The site on this target, a lipoprotein from Pseudonocardiaceae, posed a problem of mixed chemistry: a helix and nearby loops set acidic and basic side chains among a few nonpolar ones. An antibody Fv had to accommodate all three kinds.

Target sequence: MYRTASVLICLLFVLTGCGDQDTPPANGEQMRTMTEQEAAQRAEEHIQRAVAALPEEPTLTLQRDDSAECLDPTDSGPRGRYEVGKTYWLDDLRSDRNKEYVAALHEFWTTNNFRVLNDFRPDRLFISVEHNEDAFRMSVTESTEGDLSLGASSPCIWPDGTPPADAGQ

Starting Fv: VH: EVQLVESGGGLVKPGGSLKLSCTASGFDFEGYSMSWVRQTPEKRLEWVAFISRRGDKKYYPDTVKGRFTISRDNAENTLYLQMSSLKSEDTAIYYCARSFQKVFKYWGLGTTLTVSS VL: DIQMTQSPSSLSASLGGRVTITCKASQDISGYVAWYQHKPGKGPRLLIHYLSILQPGIPSRFSGSGSGRDYSFSISNLEPEDVATYYCLQYKSGSSFGAGTKLELK

Predicted structure:
């Protein structure tokens, strides 16, 4: 049975969370990003590190493993960059301990070089963060049914690591 | 301290059966998936069985599927491996391991099974 | 079944040196690789899980990297206690180990 109906949109760093992108090189030098494959692997690594900080072992049930084009209507920069994201349900945890699990993730993030973007506790069990070195974002959210999910997403990247030939306009 | 203590190994003739046990202590046994891994005389490591924390999911490689059965008793903190139709190729040291998504984090010292005529 | 081809089968290196062990998977394993140290008379010891994540208490001179089908494990600043056999493990589909690499000091 799918549990997709009640997940808050905050689980998805949908498109460009802050709307901005890195400034292109000024004098024709190409700007390199990680590739889509590297970004997906880094997202998984961030998730695995965070899950290891939980007081109990969850079962990770894949919710999202995809990419989406970075679209910001105020951004006049080149098209063709993507956000790569992974999100898992944290299954087989005790839902009556969800406050404790979210607190463990908060502690993990604040001691492992993330900055907190949002923390809606105690009103909602939702935290979003950004890693200070690689700009990956993560979030934890409780669904209306009490299920936790944990996600990671890349900044905007070129899928092949460099702008395509026609990106220079 | 995490402890995993295997027992039940011994000498068995080909075609025979044997049941291994592993007693766990020092952690919440029912909170973790478990596995059996063996080391052959050639020093190769081979995964042989996996069981989820509640026992509702069990996985085996083709080499033992249909001959080996993993089970657990969460009330007794004990993991089992029932082996039947044993072959000389099953000769190995059998390790009990605490798993996380099929990564074997903690291992016991092993119990030796020898299958020989 | 995913096969892991580990190389070399043995190697010898000096104290303070650096070694690299490789594993090639028969298909993409998307970073689901772990690395183990095994000494005689003991159970194997997990060093690294999911590509590059060190277990608690494992020194940073151990490292892992790679992608797709190709993975590497390195030890820098070799110490006497590093004499052991090392194994890679894939866990993308089932679980399968490489054949092992026996490390000796010169």
């Amino acid at each position: 049975m799918y549990r997709t109906a009640s997940v808050l949109i905050c689980l998805l760093f949908v498109l460009t969370g802050c709307g901005d992108q890195d400034t292109p090189p000024a004098n024709g030098e190409q700007m390199r990003t990680m590739t889509e494959q590297e970004a997906a692997q880094r997202a998984e690594e961030h998730i695995q590190r965070a899950v290891a900080a939980l007081p109990e072992e969850p079962t990770l049930t894949l919710q999202r493993d995809d990419s989406a084009e970075c679209l910001d209507p105020t951004d006049s920069g080149p098209r063709g960059r993507y956000e790569v994201g992974k999100t898992y349900w944290l299954d087989d945890l005790r839902s009556d301990r969800n406050k404790e699990y979210v607190a463990a993730l908060h502690e993990f993030w604040t001691t492992n070089n993330f900055r907190v973007l949002n923390d809606f506790r105690p009103d909602r069990l939702f935290i979003s963060v950004e890693h200070n070195e690689d700009a990956f974002r993560m979030s934890v959210t409780e669904s209306t049914e009490g299920d936790l999910s944990l996600g990671a997403s890349s900044p905007c990247i070129w899928p092949d690591g460099t702008p395509p030939a026609d990106a220079g306009q | 301290e995490v402890q995993l203590v295997e027992s039940g190994g011994g000498l068995v003739k080909p075609g025979g059966s044997l049941k291994l046990s592993c007693t766990a202590s020092g952690f919440d046994f029912e909170g973790y998936s478990m596995s059996w891994v063996r080391q052959t005389p050639e020093k190769r490591l081979e995964w042989v069985a996996f069981i989820s924390r509640r026992g509702d999911k069990k996985y085996y490689p083709d080499t033992v599927k249909g001959r080996f059965t993993i089970s657990r008793d969460n009330a007794e903190n004990t993991l089992y491996l029932q082996m039947s139709s044993l072959k000389s190729e099953d000769t190995a040291i059998y390790y009990c391991a605490r798993s996380f998504q099929k990564v074997f984090k903690y291992w016991g010292l092993g119990t030796t099974l020898t299958v020989s005529s | 079944d995913i096969q892991m081809t580990q190389s070399p089968s043995s190697l010898s290196a000096s104290l303070g040196g650096r070694v690299t062990i490789t594993c090639k998977a028969s298909q993409d394993i998307s970073g689901y690789v772990a690395w183990y140290q095994h000494k005689p008379g003991k159970g194997p010891r997990l060093l690294i899980h999911y590509l590059s994540i060190l277990q608690p208490g494992i020194p940073s001179r151990f490292s892992g990297s790679g992608s797709g089908r190709d993975y590497s494990f390195s030890i820098s600043n070799l110490e006497p206690e590093d004499v052991a056999t090392y194994y890679c493990l894939q866990y993308k589909s089932g679980s399968s180990f490489g054949a092992g690499t026996k490390l000796e000091l010169k």

All structures and effects were computed from predicted models of the complex, and none was measured. Numbering is sequential along each chain. Binder residues are marked VH or VL, and unmarked residues belong to the target. Each round mutated the best design so far, the incumbent, and was compared with it.

## Round 1

VL G31Q and VL Y50S were introduced together. The glycine had grazed Q41, while the tyrosine lay across helix residues Q41, E44, E45 and Q48. The pair was predicted to diminish binding sharply and was discarded. No reliable pose emerged. Serine probably could not cover the helix as the ring had, although the glutamine may also have interfered.

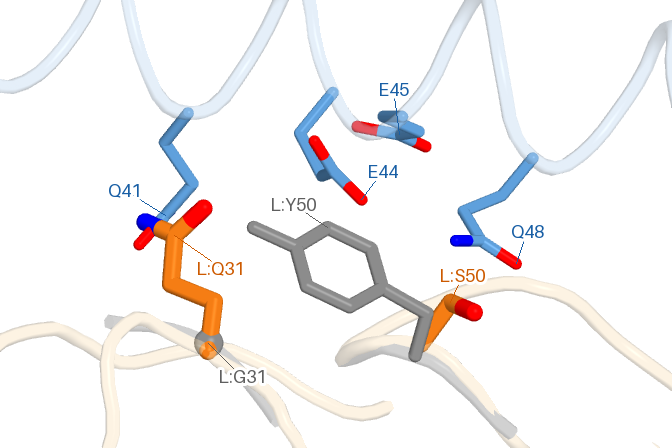
VL Y50S and G31Q overlaid on the earlier pose near Q41, E44, E45 and Q48, with old side chains gray, new ones orange and target residues blue. These views use one predicted model apiece and draw its polar contacts as dashes; the text follows the consensus of the predictions, so the two can differ.

## Round 2

VH S99T added a methyl group to a CDR-H3 residue in marginal contact with E57. The variant was expected to be a stronger binder and became the incumbent. Threonine remained just as peripheral, and the backbone hydrogen bond from VH S33 to E57 disappeared, so the contacts did not explain the gain.

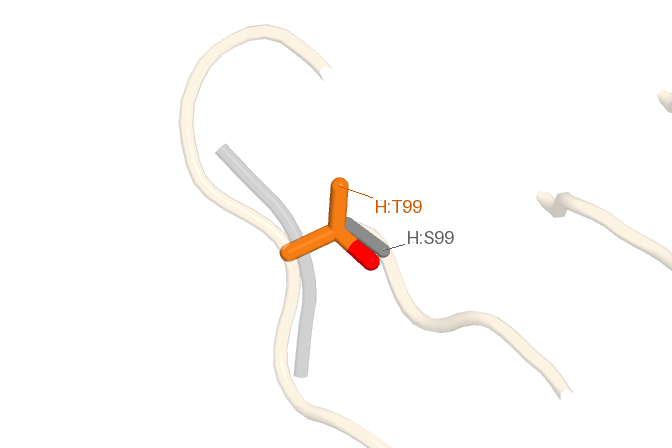
VH S99T, with no target residue close enough to be drawn.

## Round 3

VH S33L changed a residue that now only brushed E57, and VL Y50R replaced the ring lying on the helix. Predicted binding weakened greatly, and the incumbent stayed. The complex could not be modelled with confidence. Despite the nearby glutamates, flexible arginine may have substituted poorly for a flat ring, or leucine may have crowded E57.

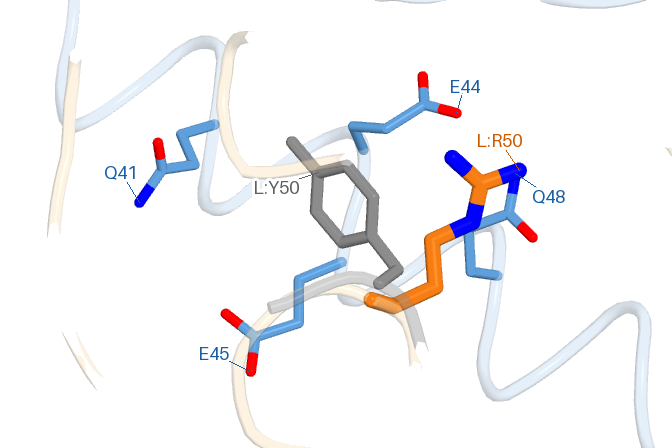
VL Y50R overlaid on the earlier pose near Q41, E44, E45 and Q48.

## Round 4

VH G31K lengthened a residue at the edge of E57, while VL Y32E removed a tyrosine that packed against and hydrogen-bonded to E44. This combination was expected to be a far weaker binder and was rejected. It gave no dependable pose. Repulsion between the new glutamate and E44 was a plausible cause, but the lysine's share was unknown.

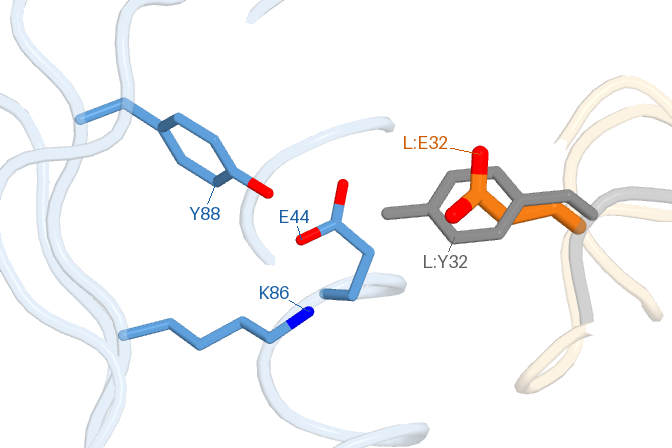
VL Y32E with E44, K86 and Y88.

## Round 5

VH Y32F was paired with VH R53K. The tyrosine had rested on E57, and the arginine had packed on D92 and hydrogen-bonded to the backbones of E57 and D92. Together they were predicted to boost binding, and both were kept.

The lysine preserved those hydrogen bonds and added a salt bridge to E56, while the phenylalanine contacted both E56 and E57. VH G31 gained a backbone-to-backbone hydrogen bond with E57, and VH S33 bonded to that residue through both backbone and side chain. A closer fit to the acidic loop probably accounted for the gain, though neither mutation was tested alone.

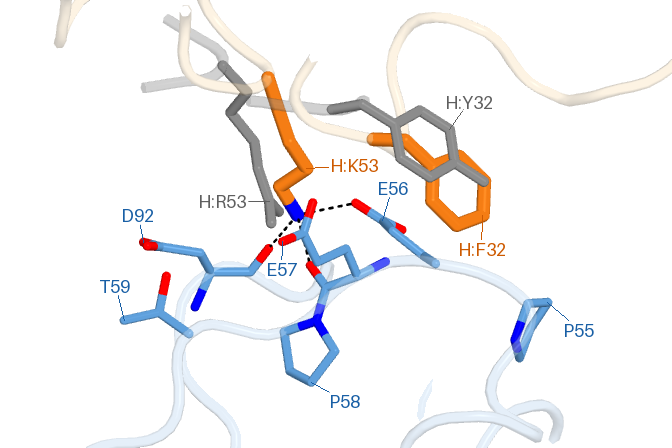
VH R53K and Y32F with P55, E56, E57, P58, T59 and D92.

## Round 6

The next mutations were VH Q101L and VL S52K. The glutamine had packed on L60 and hydrogen-bonded to the P58 backbone, with its own backbone bonded to E57. The serine had lain at the fringe of E45 and R49. The pair was predicted to strengthen binding and entered the incumbent.

Leucine gave up the P58 bond but retained the other contacts. The new lysine formed a salt bridge with E45, albeit near the like charge of R42, and VH K53 now packed on D92. Either the nonpolar match with L60 or the new charge pair could have supplied the benefit.

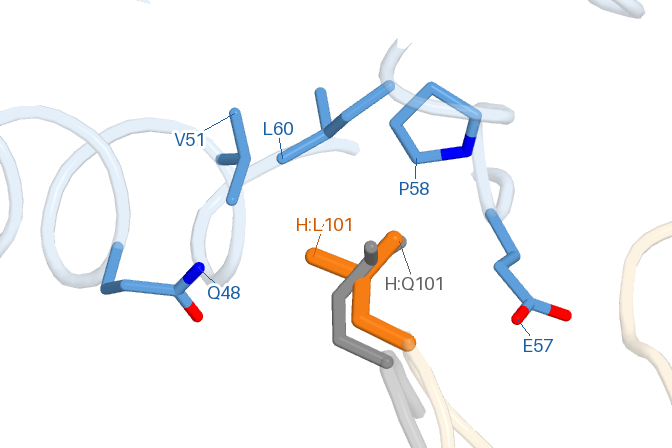
VH Q101L with Q48, V51, E57, P58 and L60.

## Round 7

VH D28T removed an aspartate that formed salt bridges with R94 and R97, and VL V33L altered a residue without stable target contact. Predicted binding was essentially unchanged, so neither was adopted. Neither new residue engaged the target, and the bridge from VH E30 to R94 also vanished. These charge pairs may have added little, as is common when water competes for them.

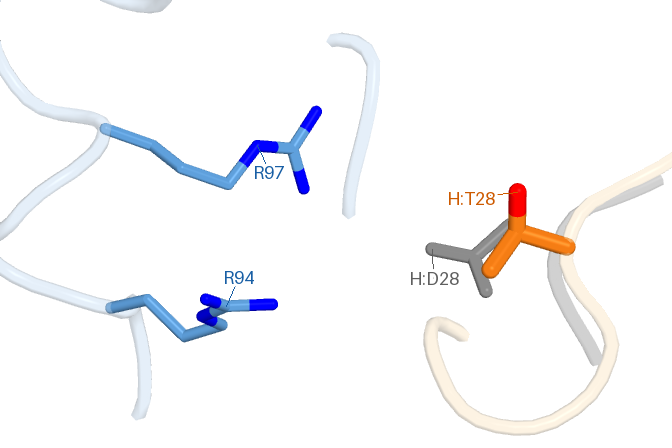
VH D28T with R94 and R97.

## Round 8

VH D28T again removed the partner of R94 and R97, this time with VH K102G, at a position making no lasting target contact. The variant was expected to bind about as well as the incumbent, which was retained. The same bridges were lost and glycine added no contact, again suggesting that they were dispensable.

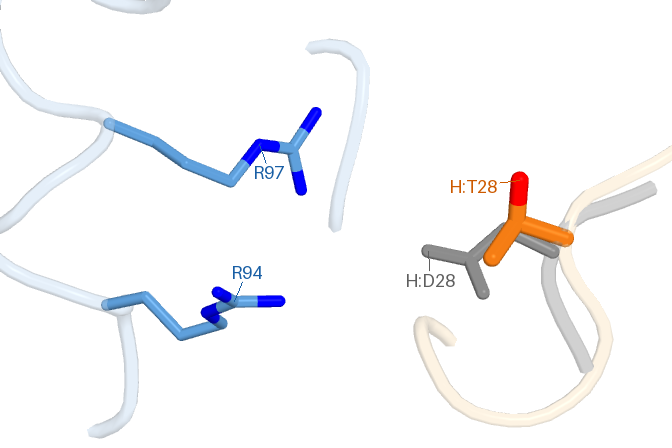
VH D28T beside R94 and R97.

## Round 9

VH K102G was tested alone, deleting a CDR-H3 side chain that had no steady partner on the target. It left predicted binding about level and was not kept. Glycine likewise stayed clear of the target. This made it unlikely that opposing effects had cancelled in round 8.

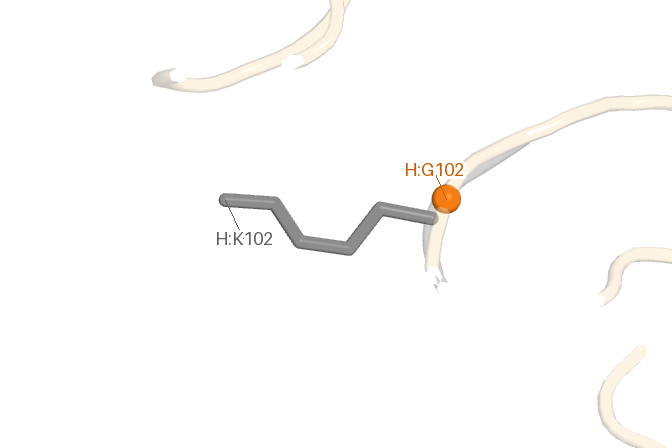
VH K102G, with no target residue within drawing range.

## Round 10

VH F32H replaced the ring against E56 and E57, and VH T99I changed a residue barely reaching E57. The mutations were predicted to weaken binding and were dropped. Histidine and isoleucine each only skimmed E57, and the VH D28 and VH E30 bridges broke. Since losing those bridges had been tolerated before, reduced packing by the smaller, more polar ring was a likelier cause, although isoleucine may have contributed.

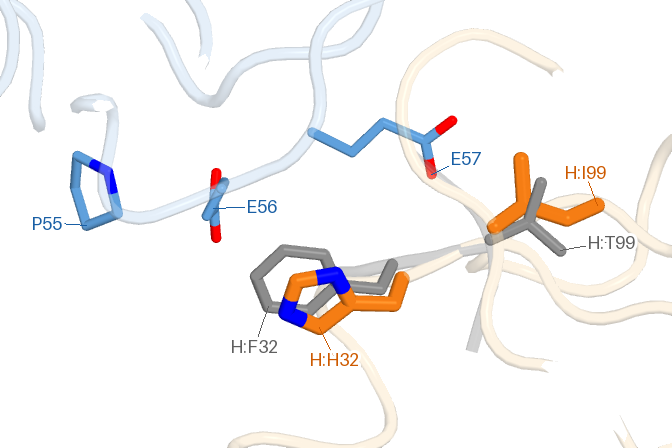
VH F32H and T99I with P55, E56 and E57.

## Round 11

VH R54Y exchanged the CDR-H2 arginine that formed a salt bridge with D92. No appreciable change in binding was predicted, and the incumbent stood. Tyrosine made only glancing contact with E56, D92 and R94, so the lost bridge appeared to matter little.

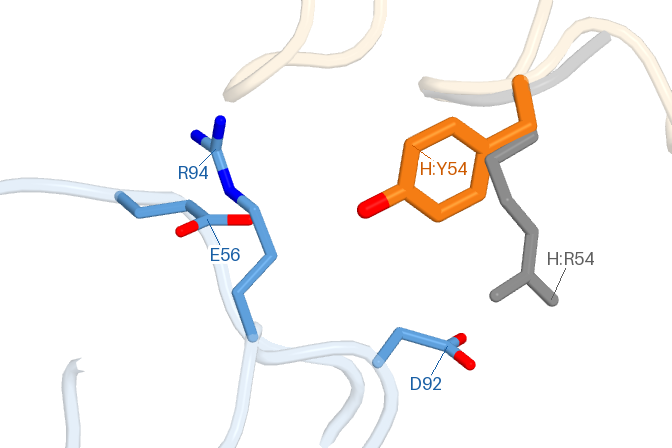
VH R54Y with E56, D92 and R94.

## Round 12

VH F100E replaced a ring packed on V51, A52, E57 and P58, while VL K52Y replaced the lysine paired with E45. A much weaker binder was expected, and both were rejected. Glutamate scarcely reached A52 and E57, and the bridges to R94 and R97 were lost. Tyrosine still engaged E45 through packing and a hydrogen bond. Suspicion therefore fell mainly on placing an acid beside a nonpolar patch and E57.

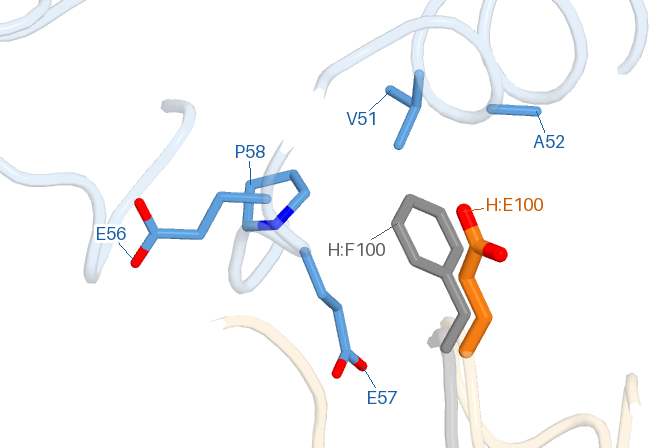
VH F100E with V51, A52, E56, E57 and P58.

## Round 13

VH F100L and VH L101F swapped the ring on the V51 patch with the leucine on L60. The swap was predicted to diminish binding severely and was set aside. VH L100 held only A52 and E57, and VL I53 lost contact with Q48. VH F101 reached V51, P58 and L60, but a ring there apparently could not stand in for the original. Shape seemed to matter as well as hydrophobicity.

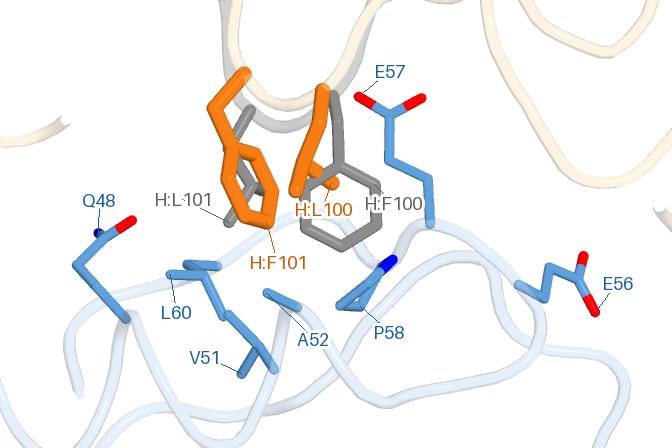
VH L101F and F100L with Q48, V51, A52, E56, E57, P58 and L60.

## Round 14

VH F100R alone replaced the ring that contacted V51, A52, E57 and P58. Predicted binding fell steeply, leaving the incumbent in place. Arginine packed only on A52 and formed no salt bridge with the nearby glutamates, while the bridges to R94 and R97 again disappeared. With glutamate and leucine also covering less of this patch, the ring's broad nonpolar face was probably what the position needed.

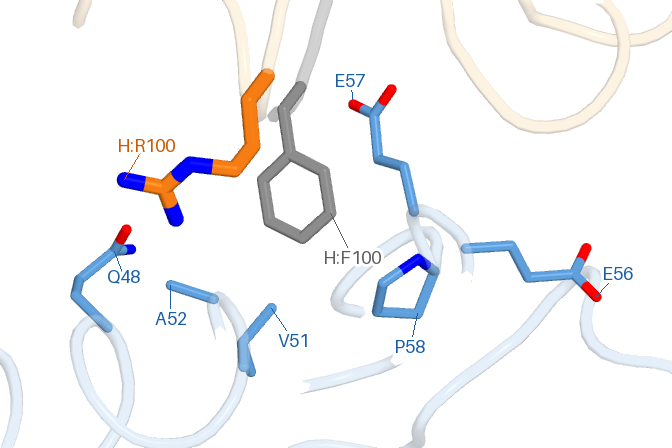
VH F100R with Q48, V51, A52, E56, E57 and P58.

## Round 15

VH L101I altered the residue packed on L60, and VL Y50H shrank the ring spanning the helix. The variant was expected to be a weaker binder and was not carried forward. Isoleucine kept the earlier contacts and added P58. Histidine covered only E44 and Q48, and VL Y32 lost its hydrogen bond to E44. Poorer helix coverage was the likelier explanation, though it was not isolated.

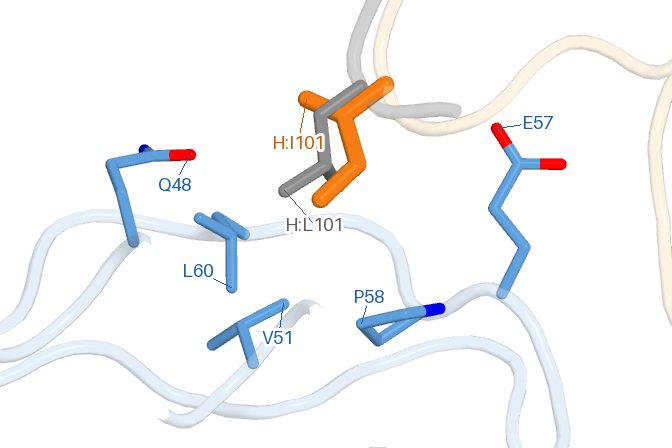
VH L101I with Q48, V51, E57, P58 and L60.

## The resulting design

The best design was the incumbent from round 6, carrying VH Y32F, R53K, S99T and Q101L, and VL S52K. It had a confidently modelled interface and was expected to be a far stronger binder than the starting Fv.

Final Fv: VH: EVQLVESGGGLVKPGGSLKLSCTASGFDFEGFSMSWVRQTPEKRLEWVAFISKRGDKKYYPDTVKGRFTISRDNAENTLYLQMSSLKSEDTAIYYCARTFLKVFKYWGLGTTLTVSS VL: DIQMTQSPSSLSASLGGRVTITCKASQDISGYVAWYQHKPGKGPRLLIHYLKILQPGIPSRFSGSGSGRDYSFSISNLEPEDVATYYCLQYKSGSSFGAGTKLELK

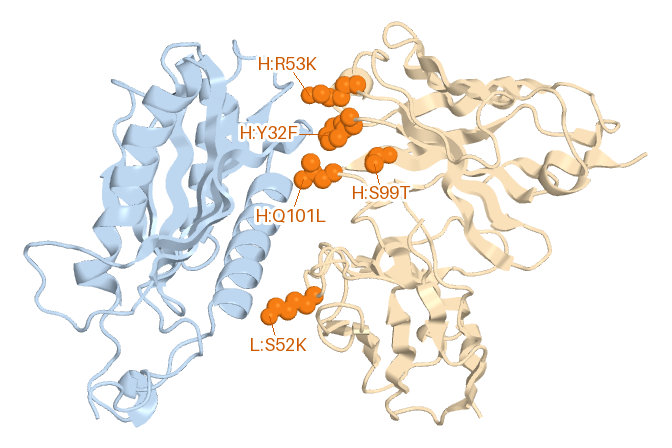
The whole final complex, with the target pale blue, the binder pale orange and side chains that differ from the start as orange spheres.

The predictions favored aromatic cover on two surfaces: phenylalanine at VH 100 over V51, A52 and P58, and tyrosines at VL 32 and VL 50 against the helix around E44. Evidence for the tyrosines came only from paired mutations. On the E56–E57 loop, they favored phenylalanine at VH 32 together with lysine at VH 53, supported by hydrogen bonds from VH G31 and VH S33. Leucine at VH 101 against L60 and lysine at VL 52 opposite E45 were also favored as a pair, as was threonine alone at VH 99.

The salt bridges from VH D28, VH E30 and VH R54 appeared optional, as did the VH K102 side chain. The predictions argued chiefly against exchanging the interface rings for smaller or charged side chains, even where an opposite charge lay nearby.